# Nanobody variants against a YdhG-like protein

The target is a YdhG-like domain-containing protein from Actinomycetes.

Target sequence: MNPEVQTLLARQSPAVAETAWRAVGLILELYPDAVVTVDGGDIGFGSGTGYRGLVFVLSPHTSWVTLGLANGATLPDPSGLLQGKGKVHRHVKLHTPSDVDRPALRAVMGEALARQA

Starting nanobody, numbered sequentially along the chain: DVQLVESGGGVVQPGGSLRLSCVASGYTFGLGAMGWYRQAPGKEREKVAHIIRSGLAYYADSAKGRFTISRDESKNTVYLQMNSLRPEDTAAYYCRAFDRDRIVDYWGQGTLVTVSS

The predicted pose of the binder on its target:
């Protein structure tokens, strides 16, 4: 595990840290070979360092965690989970660990990985 | 702790088949992903395939169409069926398991596969 992740999440409230760690677990279950980077308070998951090849980004906030899908705009989203208006990026707000466990979230994240592979 | 024991390696001719098995034991409650990696002499370890608890499988390009990963939850066992083997498939094959709740990887000691005429 990149030690900067532990440092970053230790600065968050216990509730936000719990949600973030659950999201890290989900991402690494789906994408076990991810290169994990920390930049400017965000945790990146992709094929290289920085923004190169990013698939997922976690951004802790005061009371939620944003899960970003770097190429989320083309993904099927039958449950209406994805937010954002840009050409490429989409995101989901995760307020509790149970938001991470939603099957619809896992499904859209799996599709993101399948299209990148 | 989790222990992983691989079996099924051996020597085969090009075009042959092998089935690898990996049995997980110990505290297996949190294992969300299991998979196979390989390392040829002088090369970095690379993913071959992995499978998540829902049964969804992901393959490296070199494995697609020739290898099939499967998982038996009742036996805590993951399999890799390798068909149409080629000399470049010669490697040590390692089982990996990811505990999604503890965010920790476990590795087996490996089983050797040699493909030679």
């Amino acid at each position: 595990m990149n030690p900067e992740v532990q440092t970053l999440l230790a600065r968050q409230s216990p509730a936000v840290a719990e949600t973030a760690w659950r999201a890290v677990g989900l991402i690494l279950e789906l994408y076990p070979d991810a290169v994990v980077t920390v930049d400017g308070g965000d945790i990146g998951f992709g094929s290289g360092t920085g923004y190169r090849g990013l698939v997922f980004v976690l951004s802790p906030h005061t009371s939620w965690v944003t899960l970003g899908l770097a190429n989320g705009a083309t993904l099927p989203d039958p449950s209406g989970l994805l937010q954002g208006k840009g050409k490429v990026h989409r995101h989901v707000k995760l307020h509790t660990p149970s938001d991470v466990d939603r099957p619809a979230l896992r499904a859209v994240m799996g599709e993101a990985l399948a299209r990148q592979a | 702790d989790v222990q992983l024991v691989e079996s099924g390696g051996g020597v085969v001719q090009p075009g042959g088949s092998l089935r690898l098995s990996c049995v997980a034991s110990g505290y297996t409650f949190g294992l969300g992903a299991m998979g196979w990696y390989r390392q040829a002499p002088g090369k970095e370890r690379e993913k071959v395939a992995h499978i998540i608890r829902s049964g969804l499988a992901y393959y490296a390009d070199s494995a697609k169409g020739r290898f099939t990963i499967s998982r038996d939850e009742s036996k805590n066992t993951v399999y890799l069926q390798m068909n149409s083997l080629r000399p470049e498939d010669t490697a040590a094959y390692y089982c990996r398991a990811f505990d999604r709740d503890r965010i920790v990887d476990y590795w087996g000691q490996g089983t050797l596969v040699t493909v030679s005429s």

All structures and changes in binding described here are computed predictions, not measurements.

## 1. Y58→F

Binder Y58, in CDR2, only grazes target L30. Removing its hydroxyl is predicted to be advantageous, and this variant becomes the running best. F58 rests against target L30 and L113, and these helical leucines probably suit a wholly nonpolar ring. Elsewhere, binder H50 gains a hydrogen bond to the backbone of target E29, while binder K47 loses its salt bridge with target D33.

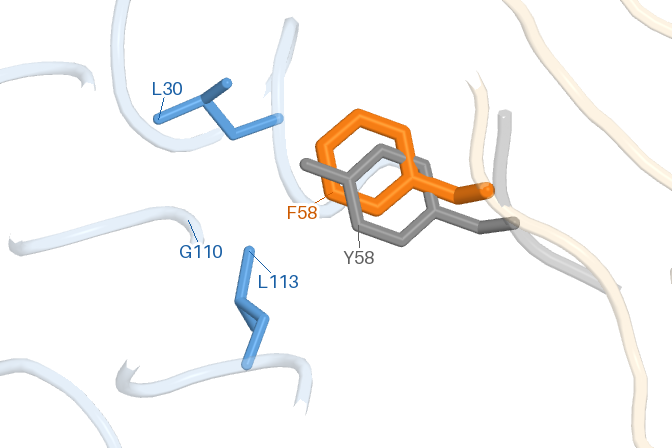
Y58→F beside target L30, G110 and L113, with the old side chain gray, the new one orange and target residues blue. These views use one predicted model apiece and draw its polar contacts as dashes; only those that persist from model to model count as bonds in the text.

## 2. S54→D

In CDR2, binder S54 makes only glancing contact with target R106. Aspartate here is predicted to be advantageous and is carried forward. D54 forms a salt bridge with R106, which likely outweighs the contact lost between binder F58 and target L30.

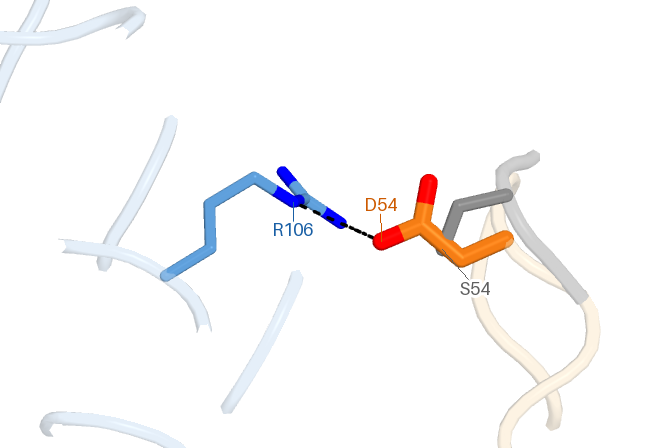
S54→D beside target R106.

## 3. D54→R

This mutation reverses the charge of binder D54, the salt-bridge partner of target R106. It is predicted to be damaging, so D54 stays. R54 places a positive charge next to R106, presumably turning attraction into repulsion.

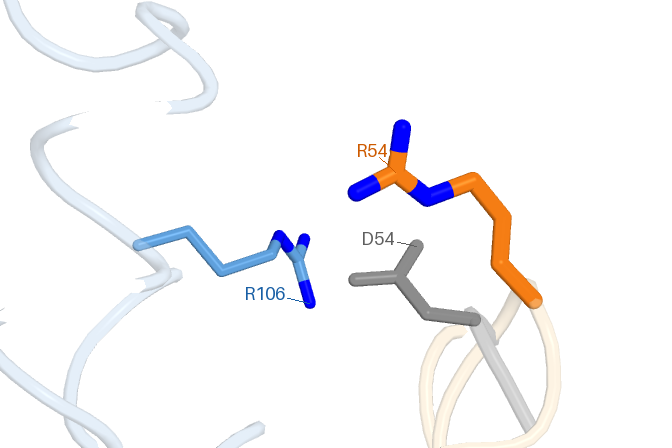
D54→R beside target R106.

## 4. G32→S and D54→E

Binder G32, in CDR1, hardly reaches target E29, while binder D54 pairs with target R106. Together the mutations are predicted to be advantageous, and both enter the running best.

S32 hydrogen-bonds to E29. The longer E54 keeps the salt bridge and also lies against R106, although it comes near the like-charged E29. Binder I52 now reaches R106 too, and binder F58 regains target L30. Either mutation, or both, could account for the gain.

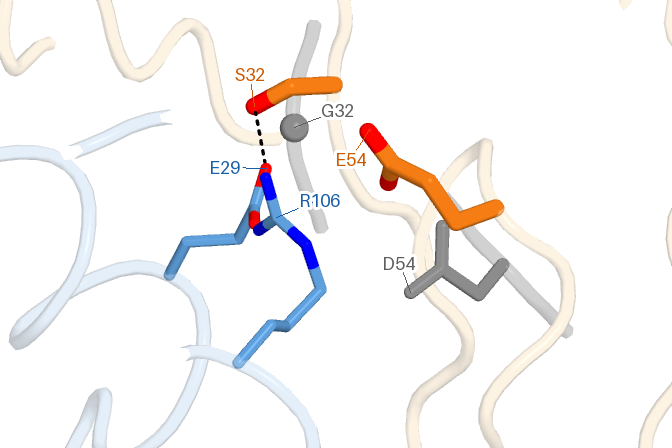
D54→E and G32→S with target E29 and R106.

## 5. I52→T

Binder I52, in CDR2, lies against both target E29 and R106. Threonine is predicted to be severely damaging, and the running best is unchanged. T52 touches E29 but not R106. Binder S32 also loses its hydrogen bond, and binder E54 its close packing with R106. The smaller, more polar residue probably underfills a space that supports these neighboring contacts.

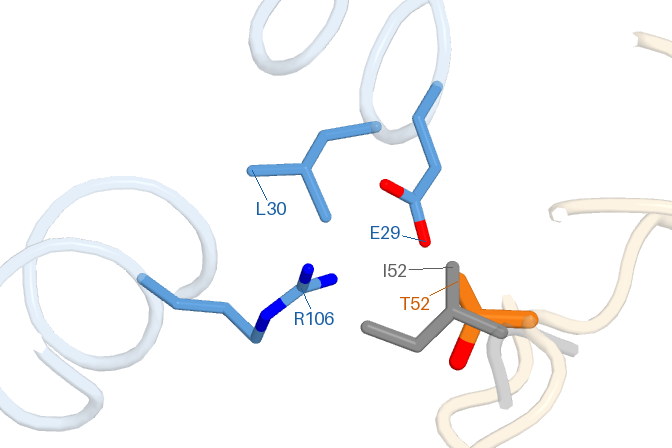
I52→T with target E29, L30 and R106.

## 6. A33→F

Binder A33, in CDR1, just brushes target E29. The variant with phenylalanine is predicted to be highly damaging and is dropped. F33 reaches target E29 and P32, but binder S32 and H50 lose their hydrogen bonds to E29, and binder I52 leaves target R106. The added bulk seems to displace more useful contacts than it supplies.

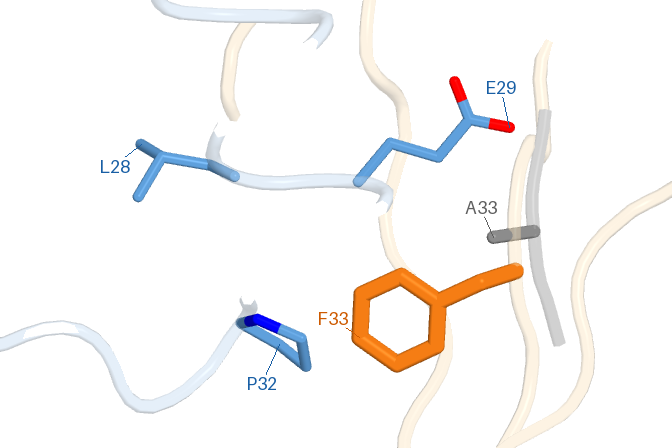
A33→F with target L28, E29 and P32.

## 7. E54→D and F98→M

Binder E54 lies along target R106 and forms a salt bridge with it, while binder F98, in CDR3, covers target L28 and E29. The pair is predicted to be very damaging, and neither mutation is kept.

D54 scarcely touches R106, and M98 retains only L28. Aspartate made the salt bridge in variant 2, so its shorter reach may matter only in some settings. The two mutations' effects cannot be separated.

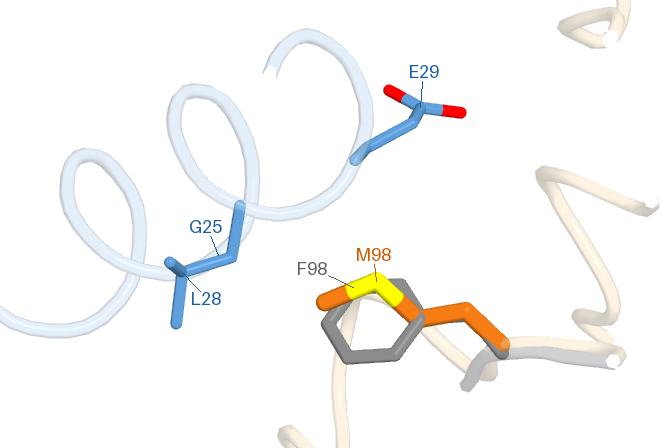
F98→M with target G25, L28 and E29.

## 8. F98→H

Here binder F98, which sits against target L28 and E29, changes alone. Histidine is predicted to be severely damaging, so phenylalanine remains. No reliable binding arrangement emerges, leaving no new contacts to interpret. A smaller, polar ring may be a poor cover for this part of the helix.

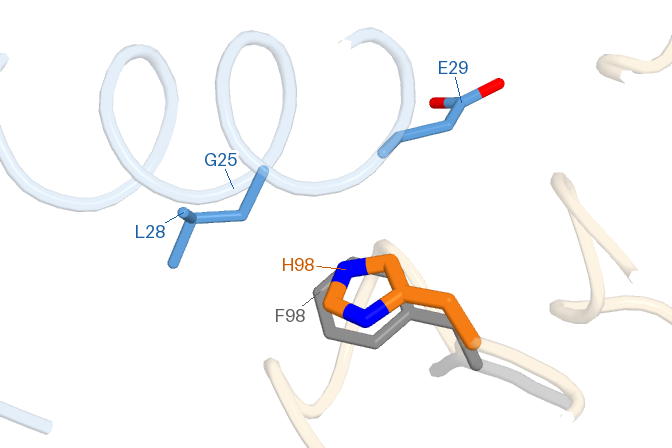
F98→H with target G25, L28 and E29.

## 9. R100→K

Binder R100, in CDR3, lies across target G25 and E29, forming a salt bridge with E29 despite the nearby positive charge of target R106. Lysine is predicted to be tolerated, with essentially no change, and the running best keeps arginine. K100 reproduces the same contacts, suggesting that a long, positive side chain is enough.

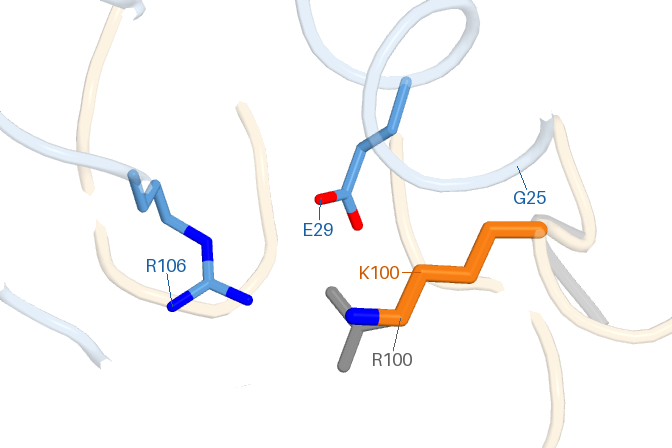
R100→K with target G25, E29 and R106.

## 10. I52→Y

Tyrosine replaces binder I52 where it meets target E29 and R106. The mutation is predicted to be strongly damaging and is set aside. Y52 still touches both residues, but contacts shift elsewhere: binder Y37 loses its hydrogen bond and packing with target D33, and binder H50 loses its bond to the E29 backbone. The ring probably forces the nanobody to sit differently. Taken with the threonine variant, this suggests a narrow size preference.

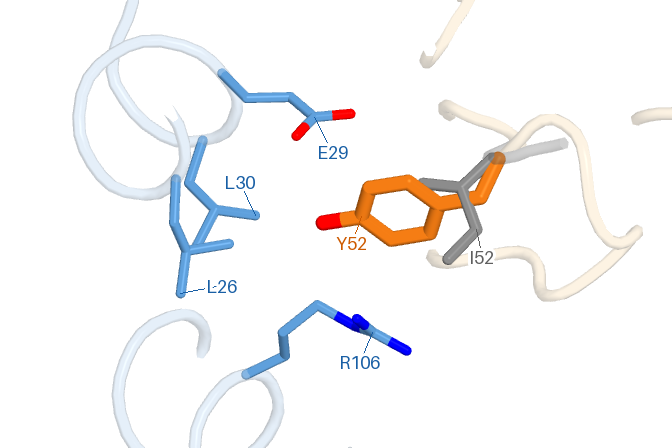
I52→Y with target L26, E29, L30 and R106, the old binder laid onto the new pose.

## 11. F98→L

This variant exchanges the ring of binder F98, against target L28 and E29, for a branched aliphatic group. Leucine is predicted to be very damaging, and F98 stays. L98 touches the same residues, though binder S32 loses its hydrogen bond to E29. The contacts do not fully explain so large a decline; the broad, flat shape of phenylalanine may matter beyond its hydrophobicity.

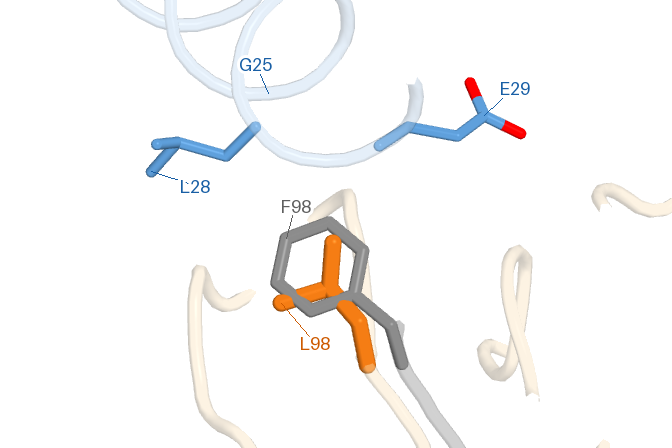
F98→L with target G25, L28 and E29.

## 12. S32→N and E54→D

Binder S32 hydrogen-bonds to target E29, and binder E54 pairs with target R106. Changing both is predicted to be highly damaging, so the running best stands. N32 touches E29 without the hydrogen bond, D54 only skims R106, and binder I52 loses R106 as well. Weakened polar contacts at both sites are a plausible cause, but neither mutation can be singled out.

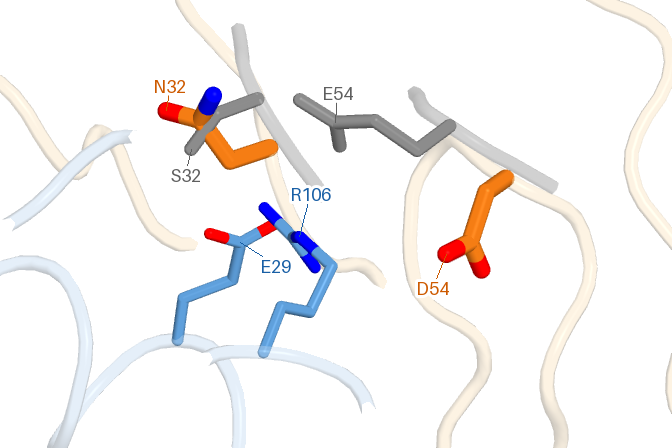
E54→D and S32→N with target E29 and R106.

## 13. L56→M

Binder L56, in CDR2, has no consistent contact with the target. Methionine is predicted to be advantageous and joins the running best. M56 settles against target R106 with no other contact changing. Its longer, flexible chain probably reaches a surface that branched leucine misses.

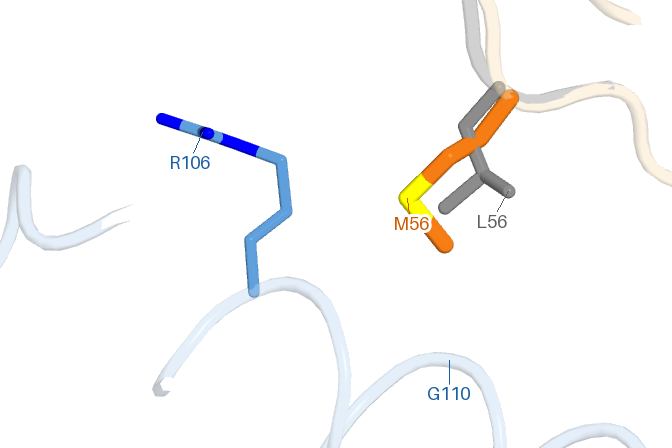
L56→M with target R106 and G110.

## 14. R100→I

Binder R100 spans target G25 and E29 and supplies a salt bridge to E29. Isoleucine is predicted to be severely damaging and is not adopted. The variant has no dependable modelled placement on the target. Since lysine was tolerated, the loss of positive charge, reach or both is the likely cause.

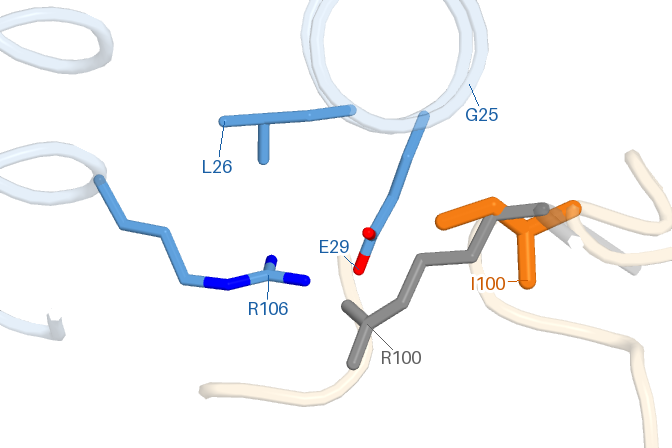
R100→I with target G25, L26, E29 and R106.

## 15. A33→V

Valine adds two methyl groups to binder A33, which lightly touches target E29. Even this modest enlargement is predicted to be very damaging, and alanine is retained. The binding geometry becomes too uncertain to read. Alongside the phenylalanine variant, the result suggests little spare room at this position.

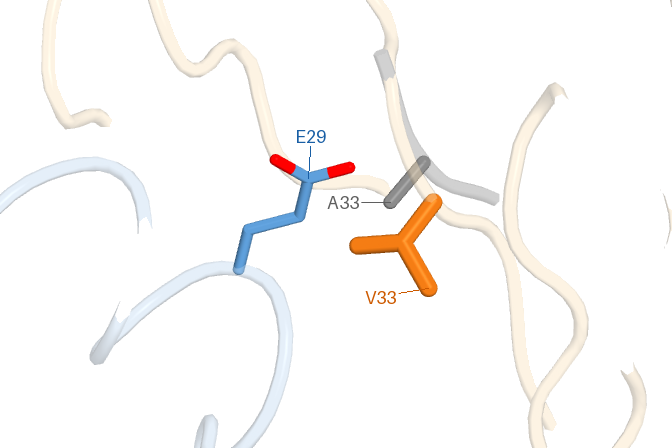
A33→V beside target E29.

## 16. F58→W and F98→R

Binder F58 rests on target L30, and binder F98 on target L28 and E29. The double mutation is predicted to be strongly damaging, and both phenylalanines stay. No trustworthy complex is obtained. Every other variant that replaced F98 also fared badly, so arginine is a reasonable suspect, but tryptophan's share is unknown.

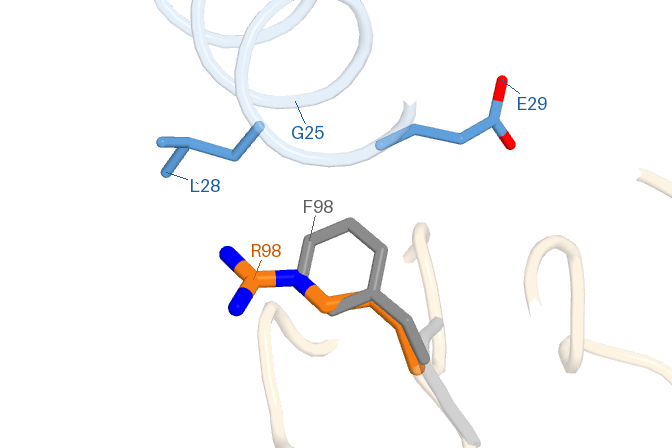
F98→R with target G25, L28 and E29, the variant laid onto the earlier design's pose.

## 17. S32→F and F58→Y

Binder S32 donates a hydrogen bond to target E29, while binder F58 contacts target L30. This combination is predicted to be highly damaging and is discarded. F32 finds no steady partner, Y58 only grazes target L30 and G110, and binder I52 loses target R106. The poorer fit of tyrosine agrees with variant 1, but the lost hydrogen bond may contribute too.

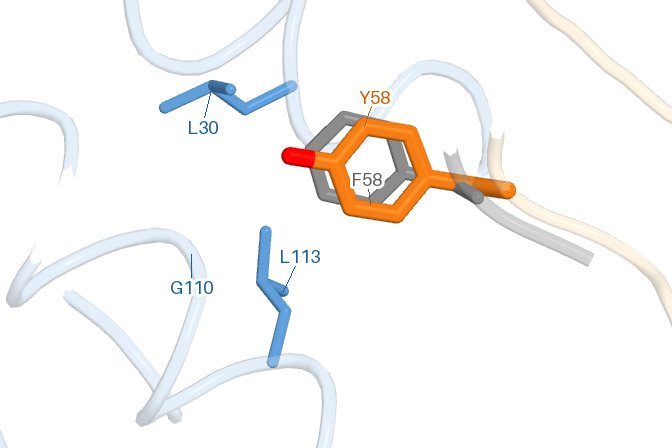
F58→Y with target L30, G110 and L113.

## What the predictions favor

The best design overall is variant 13, which differs from the start by G32→S, S54→E, L56→M and Y58→F. It is predicted to bind far better than the starting nanobody, and its interface is modelled with confidence.

Final sequence: DVQLVESGGGVVQPGGSLRLSCVASGYTFGLSAMGWYRQAPGKEREKVAHIIREGMAFYADSAKGRFTISRDESKNTVYLQMNSLRPEDTAAYYCRAFDRDRIVDYWGQGTLVTVSS

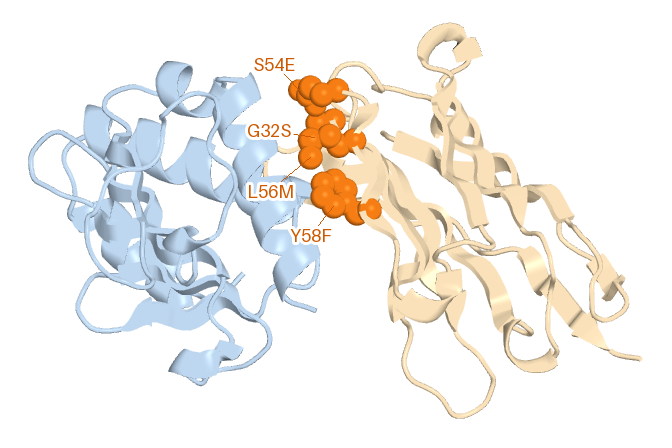
The final complex, with the target pale blue, the binder pale orange and side chains that differ from the start as orange spheres.

The interface centers on target E29, which the binder surrounds with a hydrogen bond from S32, a backbone hydrogen bond from H50 and a salt bridge from R100. The predictions favor a long, positive side chain at binder position 100, either arginine or lysine. Serine suits position 32, though it was never changed alone.

Target R106 favors an acidic partner at binder position 54, with glutamate holding the contact in the best design. Binder I52 and M56 add nonpolar contact around that salt bridge.

Phenylalanine is favored at binder position 58, against target L30, and at position 98, against target L28 and E29. Binder I103 covers target W21, V24 and G25, while framework Y37 hydrogen-bonds to target D33; neither binder position was varied.

The predictions argue against a positive charge at binder position 54, enlarging A33, shrinking or enlarging I52, replacing F98, and putting a short, nonpolar side chain at position 100.